The target was a DUF448 domain-containing protein from an Actinomycetes bacterium: MSQLDSQFPVRSCIGCRKKANPSALIRVVLIDGKLIPDIKGGAPGRGAWLHKKCAEGAISRGAFRFALKLNNKVHDGAIDVSELLEFLKS

The starting antibody Fv, with each chain numbered sequentially: VH: QVQLVQSGAEVKKPGSSVKVSCKASGGGIKYVIIHWVRQAPGQGLEWMGGILPILDSTDYNQRFKGRVTITADESTSTAYMELSSLRSEDTAVYYCARSKEKFEAPGLMRYWGQGTLVTVSS VL: DIVMTQTPLSLSVTPGQPASISCRSSQSVQESDGDSHLHWYLQKPGQSPQLLIYFTSNRYSGVPDRFSGSGSGTDFTLKISRVEAEDVGVYYCMQSRQLPLTFGQGTKLEIK

The two are predicted to dock like this:
Amino acid sequence: MSQLDSQFPVRSCIGCRKKANPSALIRVVLIDGKLIPDIKGGAPGRGAWLHKKCAEGAISRGAFRFALKLNNKVHDGAIDVSELLEFLKS
Amino acid sequence: QVQLVQSGAEVKKPGSSVKVSCKASGGGIKYVIIHWVRQAPGQGLEWMGGILPILDSTDYNQRFKGRVTITADESTSTAYMELSSLRSEDTAVYYCARSKEKFEAPGLMRYWGQGTLVTVSS
Amino acid sequence: DIVMTQTPLSLSVTPGQPASISCRSSQSVQESDGDSHLHWYLQKPGQSPQLLIYFTSNRYSGVPDRFSGSGSGTDFTLKISRVEAEDVGVYYCMQSRQLPLTFGQGTKLEIK
């Protein structure tokens, strides 16, 4: 049984864990303790992908810590999400 | 020193509704998840749902979806939980809880309100 | 929903003695990179719950080092190396691997 090979790279949403076309997702990167949307693409560093609608759930579950492979000594899981959330609001 | 102060205890009849408030001081609510958790007398903790005010984004425990409405008012730093069609088994202490300030991503329940007892009896 | 099962449900301990509380989940709460989304709360008598341990083994600020957490996957343990009178209360595990967030039934710790 042949599987449809995607000519489009797929990524998993860290919120719902479902695979999607990157055009349906937002890439975010961690820079100096802040989650920054990588709108133009190509920002260096480890990134995570999510649906816009999945941000609340991902934050509720602490999903960014695991997806960005932060060590467990980041002070009580301190990651600044305010810039990402302002972006998602607009 | 975030503080969450909840509205006072209520006695309700079956079939009515209750709306509990949770006012934050020492920090805004815009960028944090406000969670609601209840505890029936002598029982454990049960997550009801949460809200992320900046996006007006809510998630509900499916056990309560349809009877629970969670809202927030950023201008007063207050979250609300309304539970409708009350039954005797809804008698519980209702807590609000939130994550740390905007510098925290994990969404853990770090600050808790004092709890609001809701008694449902005829 | 991920069901969290605690054992024992009640524990009576002589001061200065150790205590151990088990938490088991109905499915893995571990992510592929090794972190488990398993947290511990304490509710002291007459108080609201308070966070003790996050992500299996990290003590929250101000939590004494006599508290430790361990485990992975579906099996987790909270240990108190030397129980003190202030440790009395109900201990809950909670998973945040998926929504809804779910708690164990609680373990009541008493001093004997």
């Amino acid at each position: 049984m042949s599987q449809l090979d995607s000519q489009f790279p797929v990524r998993s949403c860290i919120g719902c864990r479902k695979k999607a076309n990157p055009s349906a997702l937002i890439r975010v990167v961690l820079i100096d303790g802040k989650l920054i949307p990588d709108i133009k693409g190509g920002a260096p560093g480890r990134g995570a992908w999510l649906h816009k609608k999945c941000a609340e759930g991902a934050i509720s579950r602490g999903a960014f810590r695991f997806a960005l492979k932060l060590n467990n000594k980041v002070h009580d899981g301190a990651i600044d999400v305010s810039e990402l959330l302002e972006f998602l609001k607009s | 020193q975030v503080q969450l102060v909840q509205s006072g205890a209520e006695v309700k009849k079956p079939g009515s509704s209750v709306k509990v408030s949770c006012k934050a001081s020492g920090g805004g609510i815009k960028y944090v998840i406000i969670h609601w958790v209840r505890q029936a007398p002598g029982q454990g903790l049960e997550w009801m749902g949460g809200i992320l005010p900046i996006l007006d984004s809510t998630d509900y425990n499916q056990r309560f979806k349809g009877r629970v409405t969670i809202t927030a008012d950023e201008s007063t730093s207050t979250a609300y939980m309304e539970l409708s069609s009350l039954r005797s088994e809804d008698t519980a202490v209702y807590y609000c809880a939130r994550s740390k300030e905007k510098f925290e991503a994990p969404g853990l329940m770090r600050y808790w309100g004092q709890g609001t007892l809701v008694t449902v009896s005829s | 929903d991920i069901v969290m099962t605690q054992t024992p449900l009640s524990l009576s301990v002589t001061p200065g003695q150790p205590a151990s509380i088990s938490c088991r989940s109905s499915q893995s709460v571990q992510e592929s990179d090794g972190d488990s989304h398993l947290h511990w709360y304490l509710q002291k008598p007459g108080q609201s719950p308070q966070l003790l341990i996050y992500f299996t083994s990290n003590r929250y600020s101000g939590v004494p080092d006599r508290f430790s957490g361990s485990g992975s996957g579906t099996d987790f343990t909270l240990k108190i190396s030397r129980v003190e009178a202030e440790d009395v209360g109900v201990y809950y595990c909670m998973q945040s691997r998926q929504l809804p967030l779910t708690f164990g039934q609680g373990t009541k710790l008493e001093i004997k």

All structures and binding effects here were predicted by evaluating computer-generated interfaces, and none was measured.

The first trial put alanine in place of heavy-chain Tyr31 and arginine in place of light-chain Asp33. The variant's predicted affinity fell sharply, and it could not be placed reliably on the target. Tyr31, in CDR-H1, had rested against target Ser82, Leu85 and Glu86 and hydrogen-bonded to Glu86, while Asp33 had touched target Phe66. Either the lost ring or the reversed charge could have been responsible.

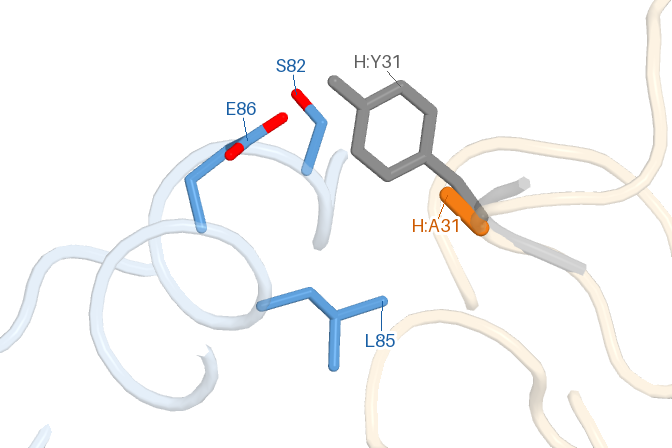
Alanine in place of heavy-chain Tyr31, overlaid on the earlier pose, with the old side chain gray, the new one orange and target Ser82, Leu85 and Glu86 blue. Only one of the repeated predictions is pictured each time, with dashes for its possible hydrogen bonds; the discussion ignores those that don't recur across predictions.

With the starting design still the baseline, aspartate in place of light-chain Gly34 raised predicted affinity. The glycine in CDR-L1 had made no consistent contact, whereas aspartate reached target Phe66, so the gain plausibly came from extra packing. This change was carried forward.

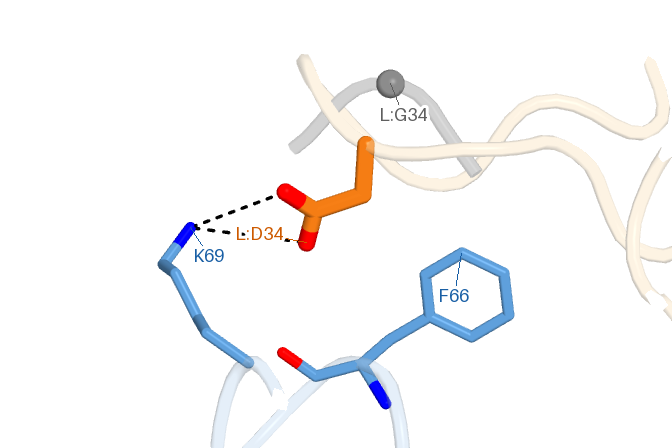
Aspartate in place of light-chain Gly34, near target Phe66 and Lys69.

For threonine in place of heavy-chain Glu104 together with glutamate in place of light-chain Phe55, computed binding was about the same. Threonine settled against target Ile59, which Glu104 had only grazed. Glu55 gave up the ring's contact with target Gly62 but stayed against Arg65 and Phe66, adding a salt bridge to Arg65. Heavy-chain Phe103 lost its backbone hydrogen bond to target Ile79, so gains and losses may have cancelled. Neither change was kept.

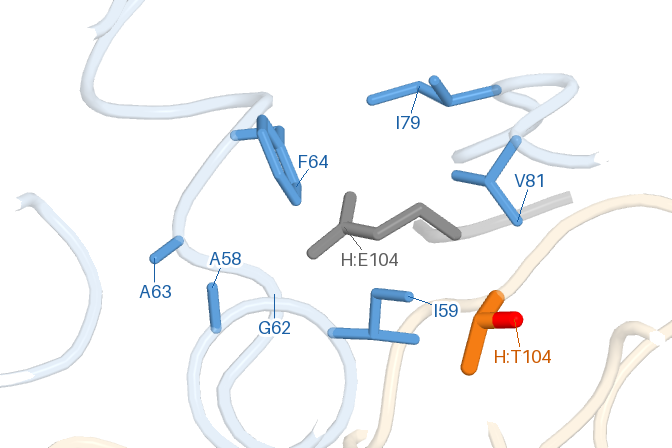
Threonine in place of heavy-chain Glu104, among target residues including Ile59 and Ile79.

Phenylalanine in place of light-chain Tyr54 was predicted to be affinity-reducing. This framework tyrosine had hydrogen-bonded to the backbone of target Asp76. Phenylalanine still touched Asp76 but had no hydroxyl to offer, which suggested that the polar contact mattered.

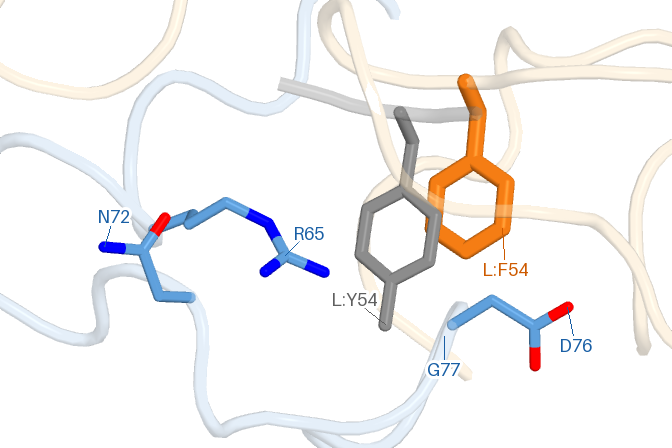
Phenylalanine in place of light-chain Tyr54, near target Arg65, Asn72, Asp76 and Gly77.

Histidine in place of heavy-chain Lys102 seemed unfavorable to binding when modelled in the best design so far. Both residues lay against target Asp80, but a mostly neutral histidine would complement that acid less well. Two other heavy-chain contacts also disappeared: Ile33 against target Glu56, and the backbone bond from Phe103 to target Ile79.

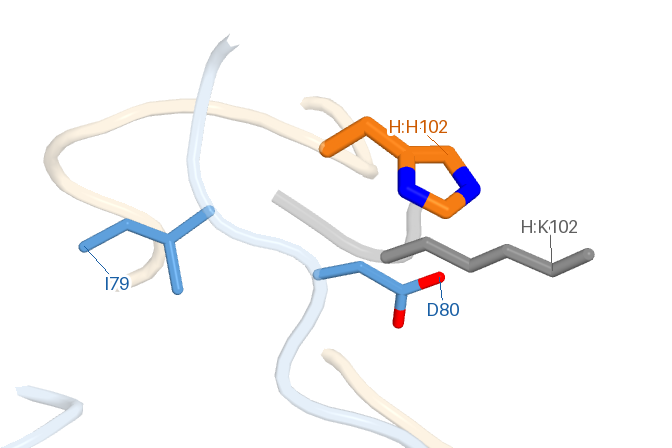
Histidine in place of heavy-chain Lys102, with the old binder overlaid on the new pose beside target Ile79 and Asp80.

With glutamate in place of light-chain Ser96, predicted affinity decreased greatly, and no dependable binding arrangement emerged. The serine in CDR-L3 had sat against target Arg61 and hydrogen-bonded to its backbone. An acid near an arginine can look attractive, but this spot probably had room only for a small hydrogen-bonding group.

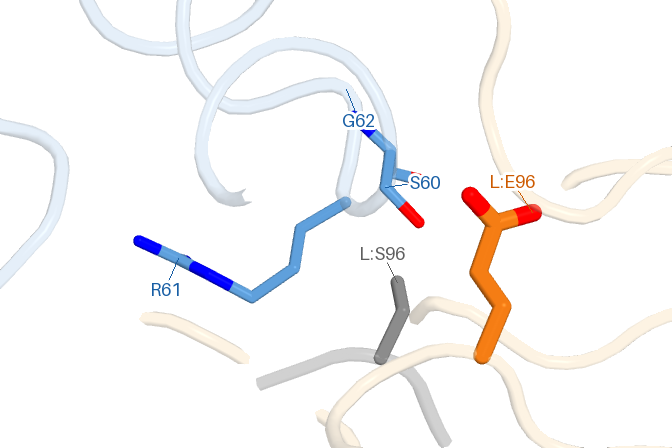
Glutamate in place of light-chain Ser96, near target Ser60, Arg61 and Gly62.

Relative to the best design so far, phenylalanine in place of heavy-chain Tyr31 lowered predicted affinity. The ring still covered target Ser82, Leu85 and Glu86, but the hydrogen bond to Glu86 was gone. That pointed to a contribution from the hydroxyl beyond the packing of the ring.

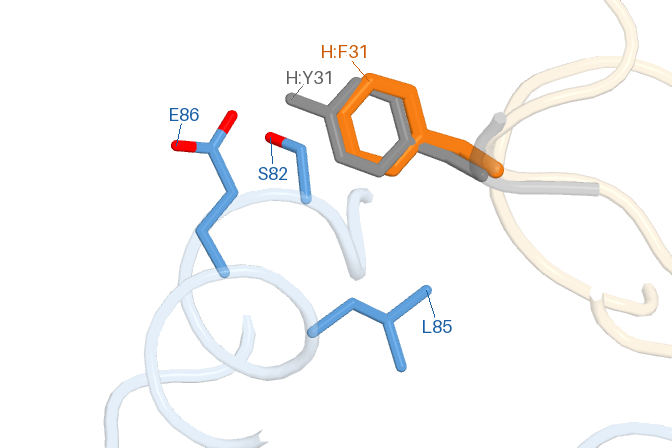
Phenylalanine in place of heavy-chain Tyr31, beside target Ser82, Leu85 and Glu86.

For arginine in place of heavy-chain Lys100 plus lysine in place of light-chain Arg97, the computed result was a decrease in binding. Lys100 had formed a salt bridge with target Asp76, which arginine only brushed. Arg97 had made backbone hydrogen bonds to target Arg17 and Arg61 and leaned on Arg17 despite their like charges, while lysine scarcely reached Arg61. The backbone bond from heavy-chain Phe103 to target Ile79 was also lost. Preserving charge did not preserve the contacts, though neither change could be blamed alone.

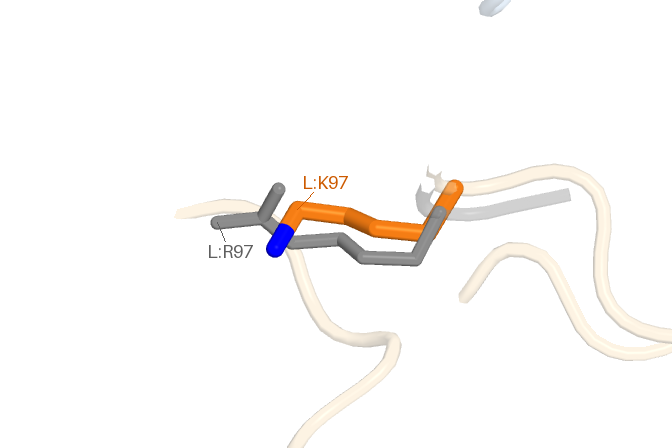
Lysine in place of light-chain Arg97, with the old binder overlaid on the new pose and no target residue close enough to draw.

Asparagine in place of light-chain Glu31, paired with tyrosine in place of light-chain Phe55, was predicted to be strongly affinity-reducing and left the pose uncertain. Glu31 had made a salt bridge to target Arg17 and touched Phe66, and Phe55 had lain against target Gly62, Arg65 and Phe66. The missing charge, crowding by the added hydroxyl, or both might explain the result.

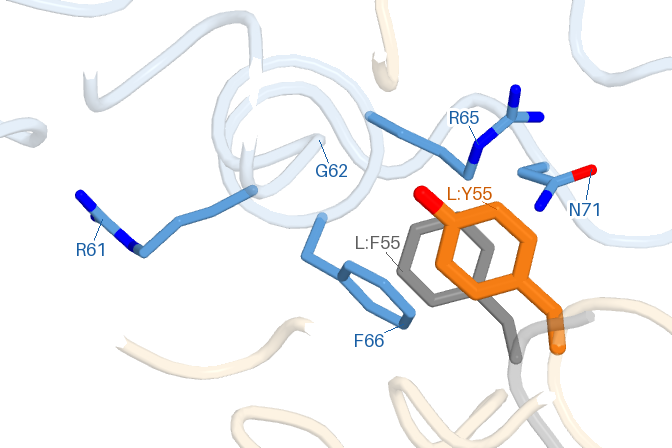
Tyrosine in place of light-chain Phe55, among target residues including Gly62, Arg65 and Phe66.

Glycine in place of heavy-chain Phe103 and leucine in place of heavy-chain Pro106 together appeared favorable to modelled binding. Gly103 lost the contact with target Asp80 but retained the backbone bond to Ile79. Where proline had made no lasting contact, Leu106 nestled against target Ile59 and formed backbone hydrogen bonds with Ile59 and Ser60. Replacing proline frees a backbone NH and glycine adds flexibility, so CDR-H3 may have fitted more closely.

Contacts shifted elsewhere too. Target Glu56 gained a hydrogen bond from heavy-chain Ser57 and traded heavy-chain Ile33 for Leu55 as a neighbor, while light-chain Arg97 lost its bond to target Arg17. Both changes were carried forward, their separate contributions unknown.

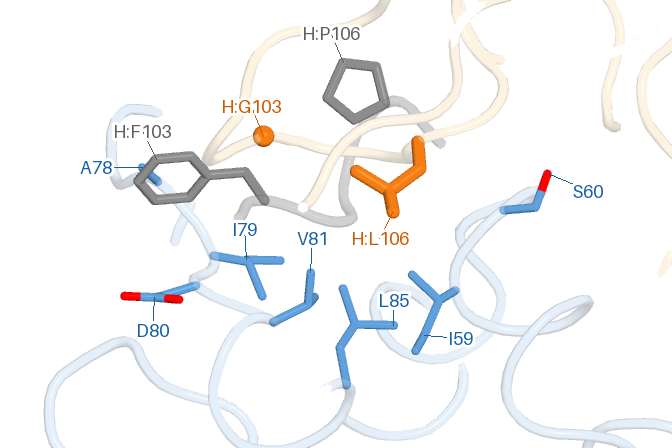
Glycine in place of heavy-chain Phe103 and leucine in place of heavy-chain Pro106, near target Ile59, Ser60, Ile79 and Asp80.

The variant with glutamine in place of heavy-chain Tyr31 had much lower predicted affinity and no trustworthy pose. Glutamine can hydrogen-bond, but it lacks the broad ring that had covered target Ser82, Leu85 and Glu86. Alongside the milder loss with phenylalanine, this suggested that ring and hydroxyl both counted.

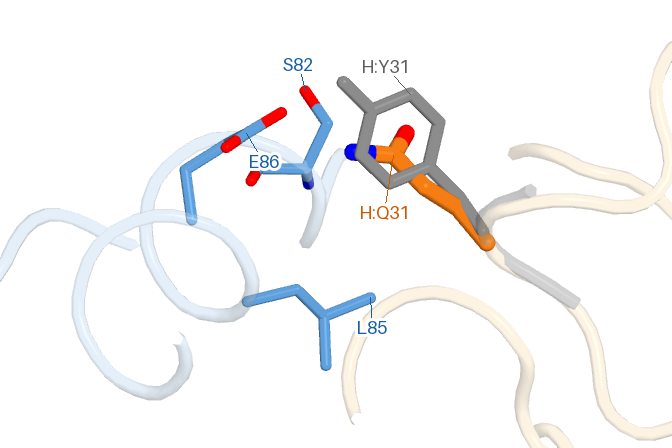
Glutamine in place of heavy-chain Tyr31, overlaid on the earlier pose beside target Ser82, Leu85 and Glu86.

Against the best design so far, serine in place of heavy-chain Ala105 kept predicted affinity at baseline. Both small residues merely skimmed the target around Ile59, Ser60 and Gly62, and the hydroxyl apparently found no useful partner. Alanine stayed.

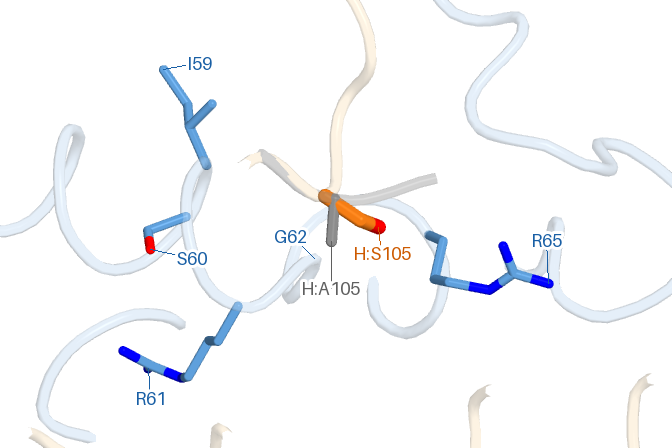
Serine in place of heavy-chain Ala105, near target Ile59, Ser60, Arg61, Gly62 and Arg65.

For asparagine in place of heavy-chain Leu108 with methionine in place of light-chain Phe55, the computed effect on binding was a large decrease. Methionine held on to target Phe66 but lost Arg65, which heavy-chain Glu104 now touched. Neither residue at heavy-chain position 108 consistently met the target, so the contacts hardly explained a drop this large. The leucine may have supported the antibody's own structure.

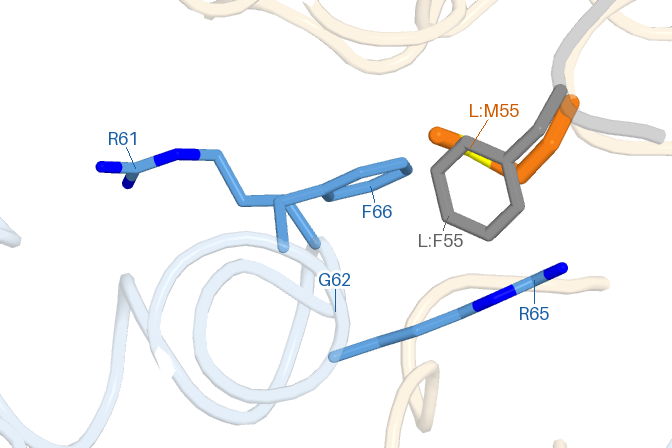
Methionine in place of light-chain Phe55, near target Arg61, Gly62, Arg65 and Phe66.

Tyrosine in place of heavy-chain Gly107 was predicted to be affinity-enhancing. It preserved the backbone hydrogen bond to target Ser60 and added packing against Ser60 and Arg61. Neighboring heavy-chain Leu106 lost its backbone bond to target Ile59 but gained packing on Ser60. Aromatic rings sit well against arginine, and the added surface probably outweighed the lost bond. The change was kept.

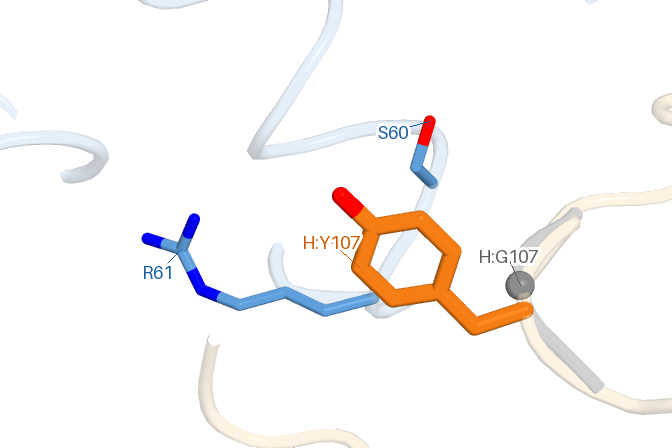
Tyrosine in place of heavy-chain Gly107, beside target Ser60 and Arg61.

Asparagine in place of light-chain His37 seemed inconsequential for predicted binding. Histidine had hydrogen-bonded to the backbone of target Arg61 and touched Arg61 and Phe66, whereas asparagine hardly reached Arg61. Light-chain Glu31 picked up a contact with target Ala63, but it was unclear why the losses cost so little. Histidine was retained.

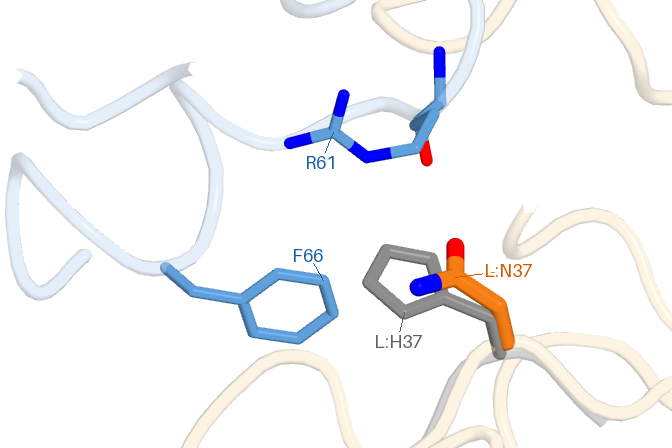
Asparagine in place of light-chain His37, near target Arg61 and Phe66.

The best design overall carried light-chain Asp34 and heavy-chain Gly103, Leu106 and Tyr107. It was predicted to bind far better than the start, with a confidently modelled interface: VH: QVQLVQSGAEVKKPGSSVKVSCKASGGGIKYVIIHWVRQAPGQGLEWMGGILPILDSTDYNQRFKGRVTITADESTSTAYMELSSLRSEDTAVYYCARSKEKGEALYLMRYWGQGTLVTVSS VL: DIVMTQTPLSLSVTPGQPASISCRSSQSVQESDDDSHLHWYLQKPGQSPQLLIYFTSNRYSGVPDRFSGSGSGTDFTLKISRVEAEDVGVYYCMQSRQLPLTFGQGTKLEIK

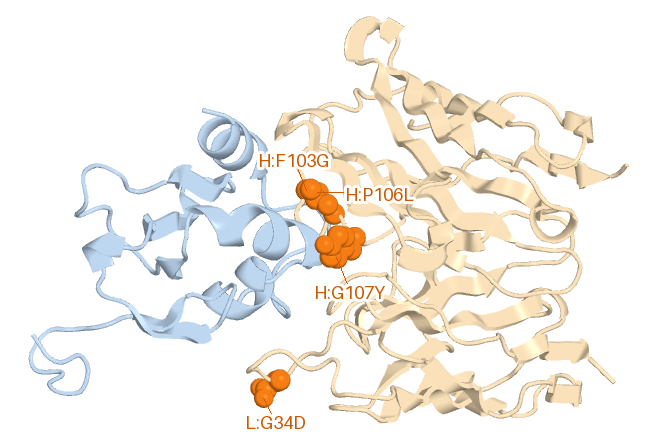
The final complex, with the target pale blue, the binder pale orange and side chains that differ from the start as orange spheres.

The predictions favored a CDR-H3 that hydrogen-bonded to the backbone of target Ser60 and covered Ile59 through Arg61, using a hydrophobic residue at heavy-chain position 106 and an aromatic one at 107. They also favored tyrosine at heavy-chain 31 for the target's Ser82, Leu85 and Glu86 patch, and lysine at heavy-chain 102 beside target Asp80. On the light chain, they preferred tyrosine at 54 facing target Asp76, a small serine at 96 and aspartate over glycine at 34, although the latter two were not among the final model's contacts. Light-chain Phe55 covered target Arg65 and Phe66 but was never varied alone.

By these predictions, the changes to avoid were removing the ring at heavy-chain 31, stripping the hydroxyl there or at light-chain 54, and putting a long acid at light-chain 96. Even charge-preserving swaps, tried together at heavy-chain 100 and light-chain 97, weakened computed binding.